# Nanobody mutations against a bacterial GatB/YqeY domain protein

This site on a bacterial GatB/YqeY domain protein posed a problem of polar recognition. It was mostly helical and rich in acidic and amide side chains, with scattered nonpolar groups between them. A binder covering such a surface has to replace the hydrogen bonds of the water it displaces while finding enough carbon to pack against.

Target sequence: MSLKERLTEDMKQAMKSKEAGKLHLSVIRMVRANIKNVEIDSKQELSDDGVLDVVAKEVKMRRDSIEEFKKGNRPDLVENLEQEVAILMNYLPEQLSEAEVRTLVEQAVVEAKAVSPKDMGKVMAVLMPKVKGRADGKLVNTIVRELLNQ

Starting nanobody: QVQLVESGGGMVQPGGSLRLSCAASGFTIAFFPMAWVRRAPGKGPEWVSTIGALSGGTFYADSVKGRFTISRDNAKNTLYLQMNSLKPEDTALYYCARYSYGYFFPRSLEFDYWGQGTQVTVSS

All structures and effects on binding were computed, so they are plausible estimates and not measurements. Residues were numbered sequentially along each chain, without an antibody numbering scheme. Each mutant was made from and compared with the baseline, the best design up to that point.

## 1. Ala53Tyr and Leu54His

In the binder's CDR2, Ala53 made a backbone hydrogen bond to target Asn90, and Leu54 lay against target Asp10, Gln13 and His24. Ala53Tyr with Leu54His likely gave a far poorer binder than the baseline. The mutant could not be placed reliably on the target. Crowding by tyrosine or loss of leucine's nonpolar fit could have been responsible.

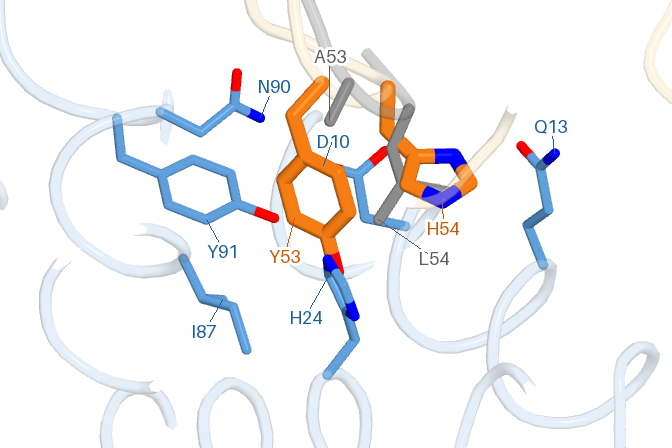
Ala53Tyr and Leu54His overlaid on the baseline pose, with old side chains gray, new ones orange and target residues, including Asp10, Gln13, His24 and Asn90, blue. In every panel, a dashed line is a polar contact in that particular model; the text goes by what most predictions agree on, which may be fewer bonds.

## 2. Gly52Asn and Ser55Thr

Binder Gly52 grazed target Asn90, while Ser55 hydrogen-bonded to target Arg6 and Asp10. According to the prediction, Gly52Asn with Ser55Thr made the binder much worse at holding the target. No dependable pose emerged. Threonine kept a hydroxyl, but its extra methyl, or the new asparagine, may have disturbed the loop's fit.

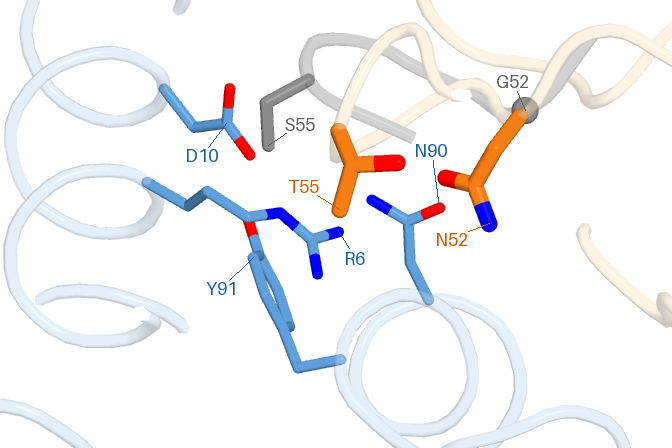
Gly52Asn and Ser55Thr overlaid on the baseline pose near target Arg6, Asp10, Asn90 and Tyr91.

## 3. Gly56Asp

Binder Gly56 lightly brushed target Arg6 and Asn90. The computed verdict on Gly56Asp was strongly detrimental. The binding geometry became uncertain, even though aspartate could in principle pair with arginine. This part of CDR2 may have needed glycine's small size or backbone freedom.

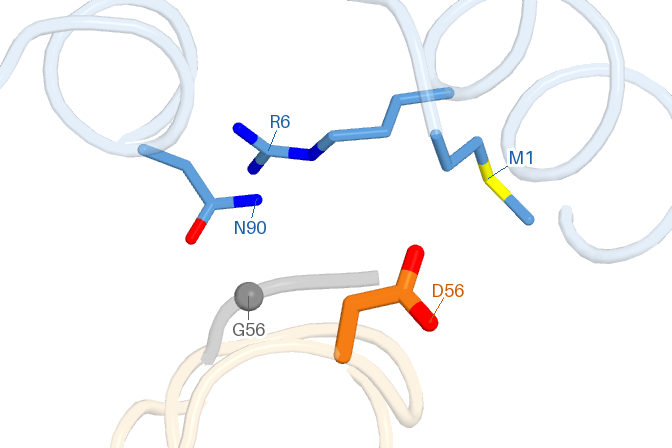
Gly56Asp overlaid on the baseline pose near target Met1, Arg6 and Asn90.

## 4. Ser55Trp

Binder Ser55 rested against target Arg6 and hydrogen-bonded to both it and Asp10. Ser55Trp likely produced a much poorer binder. No trustworthy pose was found, probably because the bulky indole could neither fit serine's space nor reproduce its hydroxyl's bonds.

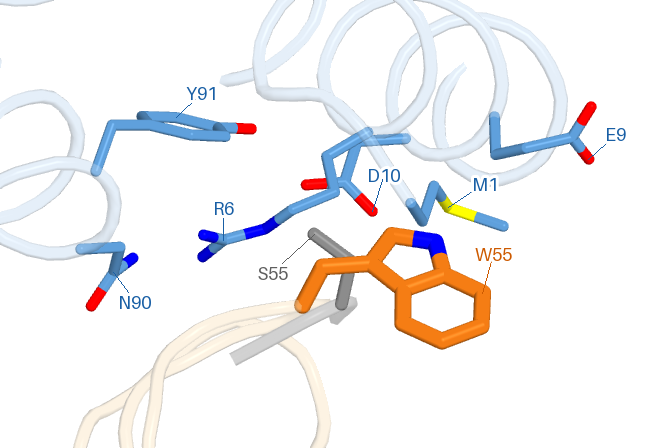
Ser55Trp with target Arg6, Glu9, Asp10, Asn90 and Tyr91.

## 5. Ala30Val and Arg107Ser

Ala30 in CDR1 just reached target Gln13, and Arg107 in CDR3 formed salt bridges with target Glu94 and Glu100. Ala30Val with Arg107Ser was predicted to leave the binder about as good at holding the target, and the baseline stayed. Val30 still only skimmed Gln13, and Ser107 had no stable contact. The salt bridges may have been worth little, as is common near solvent, although the two mutations could have offset each other.

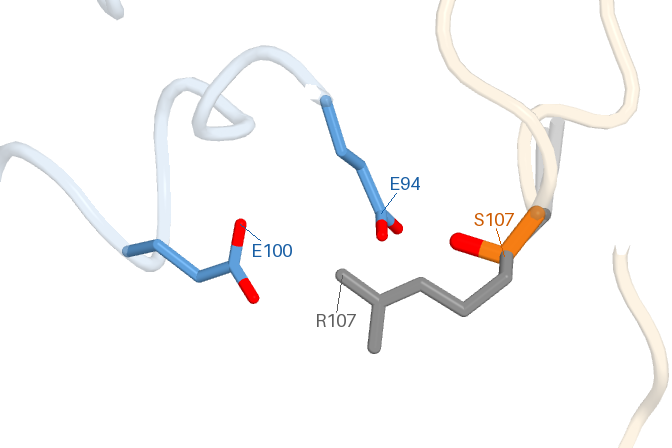
Arg107Ser with target Glu94 and Glu100.

## 6. Gly52Met and Phe105His

Binder Gly52 scarcely met target Asn90, and Phe105 in CDR3 leaned on target Gln95. Gly52Met with Phe105His was computed to be beneficial, and both entered the baseline. His105 spread across target Gln95, Leu96 and Ser97, Met52 grazed Met89 and Asn90, and binder Tyr101 gained contact with target Glu82. A smaller, more polar ring may have suited the target loop, but neither mutation was tested alone.

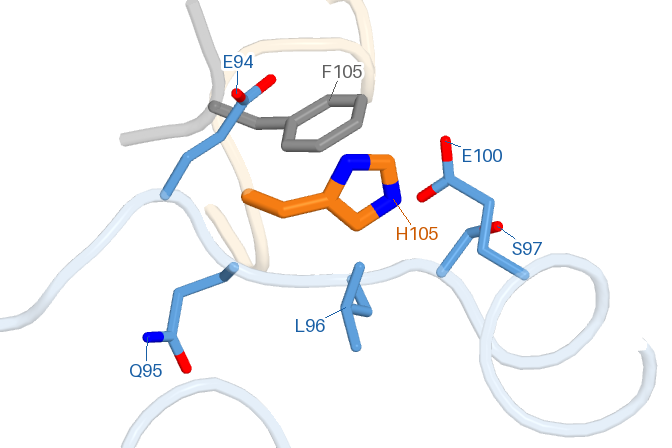
Phe105His with target Glu94, Gln95, Leu96, Ser97 and Glu100.

## 7. Gly102Thr and Phe104Glu

In CDR3, Gly102 made marginal contact with target Glu82, as did Phe104 with target Arg63, Met89 and Gln95. Gly102Thr with Phe104Glu likely gave a better binder, which became the baseline. Thr102 now sat against Glu82, while Glu104 only brushed Met89 and Gln95, with no salt bridge to Arg63. The gain could have come from the added packing, the removal of a poorly buried ring, or both.

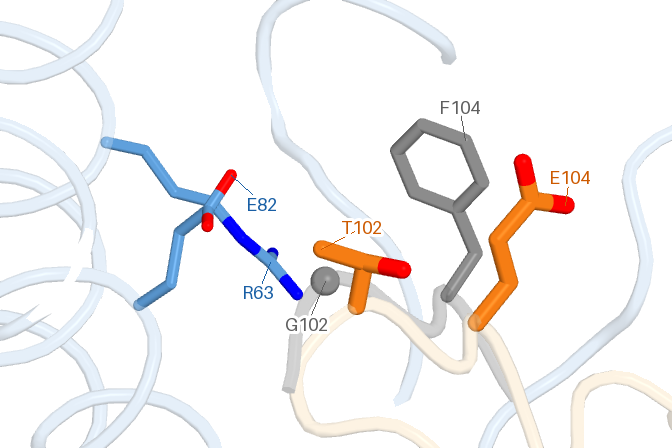
Gly102Thr and Phe104Glu with target Arg63 and Glu82.

## 8. Tyr101Pro

Binder Tyr101 lay along a target helix at Glu82, Gln83 and Ala86. According to the prediction, Tyr101Pro made the binder worse at holding the target. Proline kept the contacts with Glu82 and Gln83 but lost Ala86. It probably lacked tyrosine's reach and may also have constrained the CDR3 backbone.

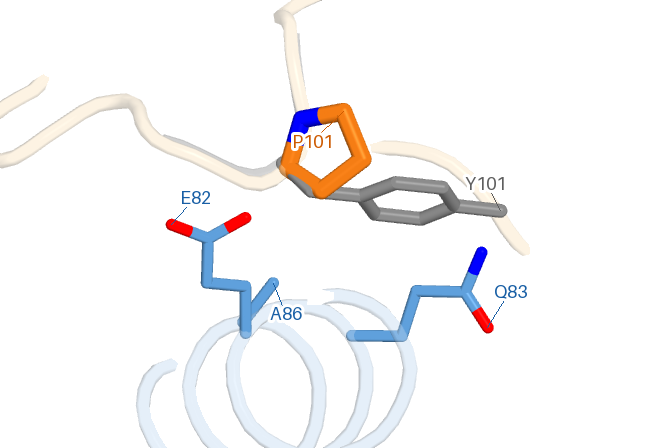
Tyr101Pro with target Glu82, Gln83 and Ala86.

## 9. Ser55Tyr and His105Asn

Binder Ser55 used both side chain and backbone to hydrogen-bond with target Arg6 and Asp10, while His105 covered target Gln95 through Ser97. The modelled effect of Ser55Tyr with His105Asn was severely detrimental. The complex had no reliable arrangement. As with tryptophan, a large ring at position 55 plausibly broke the polar network, though Asn105 may have contributed.

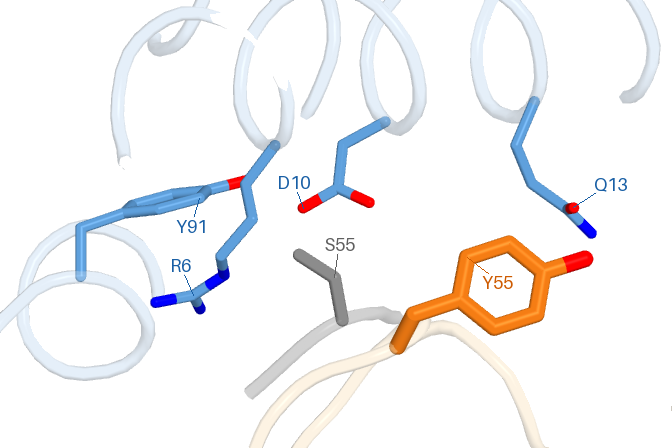
Ser55Tyr overlaid on the baseline pose near target Arg6, Asp10, Gln13 and Tyr91.

## 10. Tyr103Lys

Binder Tyr103 rested on target Met89. With Tyr103Lys, the nanobody was likely a far poorer binder. Lysine found no lasting partner, and the contacts of binder Tyr101 with target Glu82 and binder His105 with target Gln95 also disappeared. Aromatic rings pair well with methionine, and this pairing may have steadied the rest of CDR3.

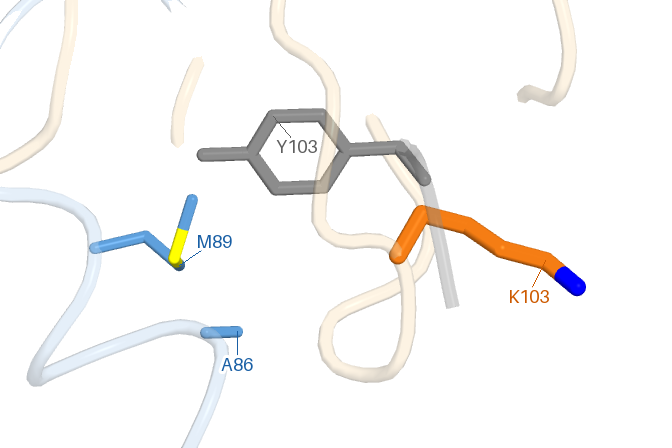
Tyr103Lys with target Ala86 and Met89.

## 11. Phe31Leu and His105Tyr

Phe31 in CDR1 nestled among target Ala14, Ser17, Ala20, Gly21 and His24, with a backbone hydrogen bond to His24. Binder His105 spanned target Gln95 through Ser97. Phe31Leu with His105Tyr was predicted to weaken the binder's hold greatly. No convincing pose remained. The small target residues probably left room for a flat ring that leucine filled poorly, but Tyr105 could also have interfered.

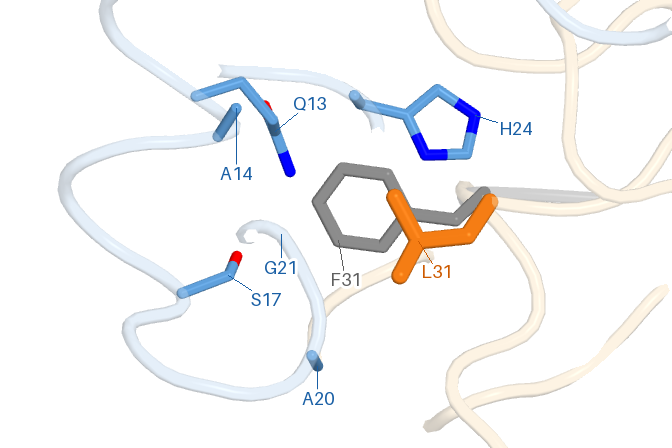
Phe31Leu overlaid on the baseline pose near target Ala14, Ser17, Ala20, Gly21 and His24.

## 12. Ala30Leu

Binder Ala30 made only glancing contact with target Gln13. The computed verdict on Ala30Leu was beneficial, and it joined the baseline. Leu30 settled against Gln13, and binder Met52 made firmer contact with target Asn90. Leucine's length probably closed a gap that alanine and the earlier valine had left open.

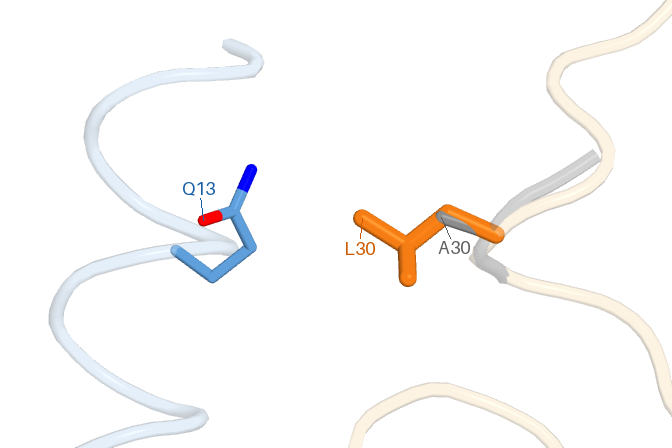
Ala30Leu with target Gln13.

## 13. Met52Arg and Phe59Tyr

Binder Met52 lay against target Asn90, and binder Phe59 against target Glu94. Met52Arg with Phe59Tyr likely made a much poorer binder. Arg52 stayed against Asn90 and hydrogen-bonded to the target backbone at Asn90, Leu92 and Pro93, while Tyr59 kept the Glu94 contact. Binder His105 gained a hydrogen bond to the backbone of target Gln95, but binder Tyr103 lost its packing with target Met89. That loss, or the cost of burying a charge, may have outweighed the new bonds, although the contacts alone did not explain the outcome.

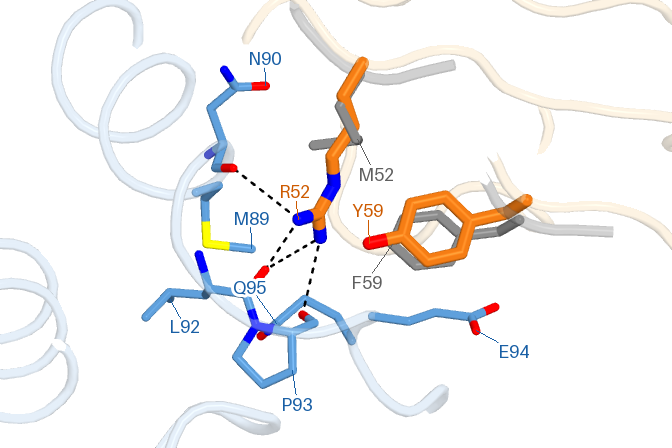
Met52Arg and Phe59Tyr with target Met89, Asn90, Leu92, Pro93 and Glu94.

## 14. Ala53Gly and Leu54Val

Binder Ala53 now skimmed target His24 and Asn90, and Leu54 fitted against target Asp10, Gln13 and His24. In the prediction, Ala53Gly with Leu54Val left the binder far worse at holding the target. Its placement was unresolved. Valine may have been too short to replace leucine, or glycine may have loosened the loop.

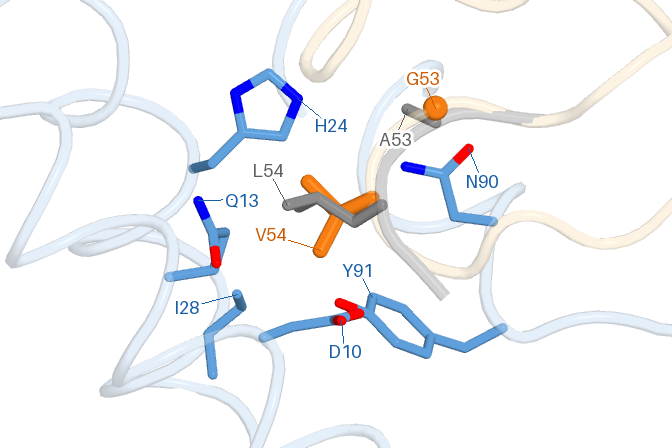
Ala53Gly and Leu54Val overlaid on the baseline pose near target Asp10, Gln13, His24 and Asn90.

## 15. Gly56Ser

Binder Gly56 sat just within reach of target Arg6 and Asn90. Gly56Ser was computed to be highly detrimental. Ser56 pressed against Asn90 and hydrogen-bonded to its backbone and to Arg6. However, binder Ser55 lost its hydrogen bonds to Arg6, and binder Met52 lost its packing with Asn90. Together with Gly56Asp, this suggested that a side chain here disrupted more valuable interactions nearby.

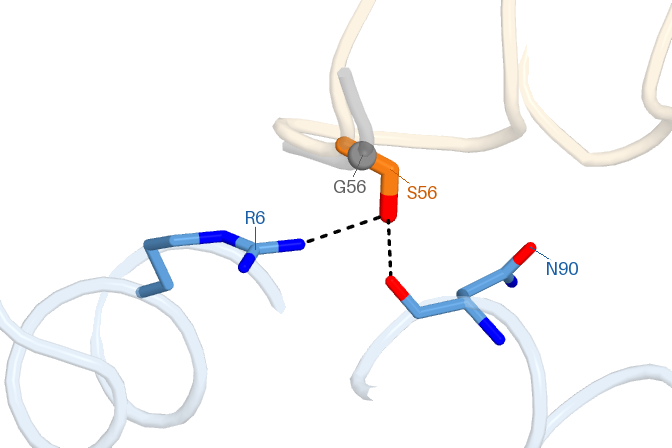
Gly56Ser with target Arg6 and Asn90.

## 16. Phe31Leu and Tyr103Leu

Binder Phe31 occupied the target patch between Ala14 and His24, and binder Tyr103 lay on target Met89. Phe31Leu with Tyr103Leu likely yielded a far poorer binder. No credible pose was obtained. Both mutants carrying Leu31 fared badly, as did both replacements of Tyr103, which suggested a preference for rings without showing which loss mattered more here.

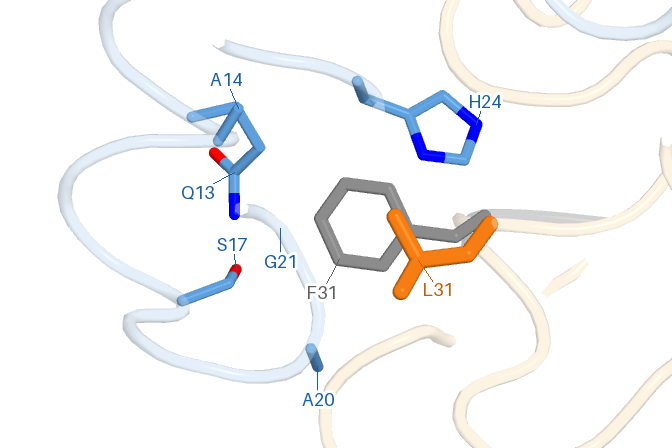
Phe31Leu overlaid on the baseline pose near target Gln13, Ala14, Ser17, Ala20, Gly21 and His24.

## The final design and what the target wanted

The best design was mutant 12, which carried Ala30Leu, Gly52Met, Gly102Thr, Phe104Glu and Phe105His. It was predicted to be a far better binder than the start, with a confidently modelled interface.

Final sequence: QVQLVESGGGMVQPGGSLRLSCAASGFTILFFPMAWVRRAPGKGPEWVSTIMALSGGTFYADSVKGRFTISRDNAKNTLYLQMNSLKPEDTALYYCARYSYTYEHPRSLEFDYWGQGTQVTVSS

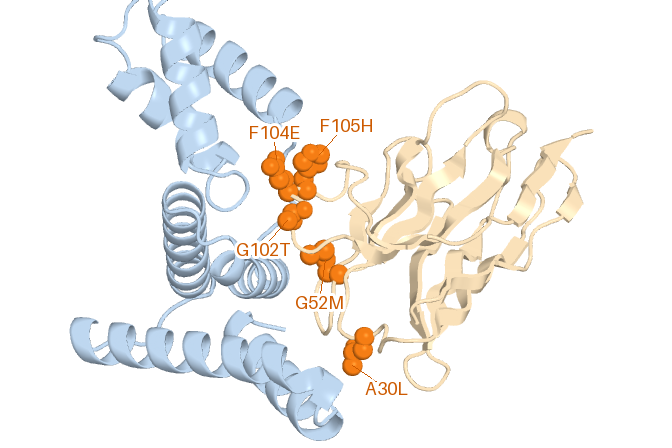
The whole final complex, with the target pale blue, the binder pale orange and side chains that differ from the start as orange spheres.

In CDR1, the predictions favored a long aliphatic side chain at position 30 to reach target Gln13, and an aromatic Phe31 among the small residues beside target His24. In CDR2, they favored Leu54 against target Asp10, Gln13 and His24, a small hydroxyl-bearing Ser55 bonded to target Arg6 and Asp10, and glycine at position 56. Binder Met52 and Phe59 added packing at target Asn90 and Glu94.

In CDR3, the favored arrangement set Tyr101 and Tyr103 along the target helix from Glu82 to Met89, with Thr102 at target Glu82 and His105 across the target loop from Gln95 to Ser97. The salt bridges of binder Arg107 appeared less important. Support for binder positions 31, 52, 54, 59, 102, 104, 105 and 107 came only from paired mutations and was therefore less certain.

The predictions argued against bulk at binder position 55, side chains at 56 and replacement of the rings at 31, 101 and 103. They also disfavored extra hydrogen bonds gained at the expense of existing contacts, even on this polar surface.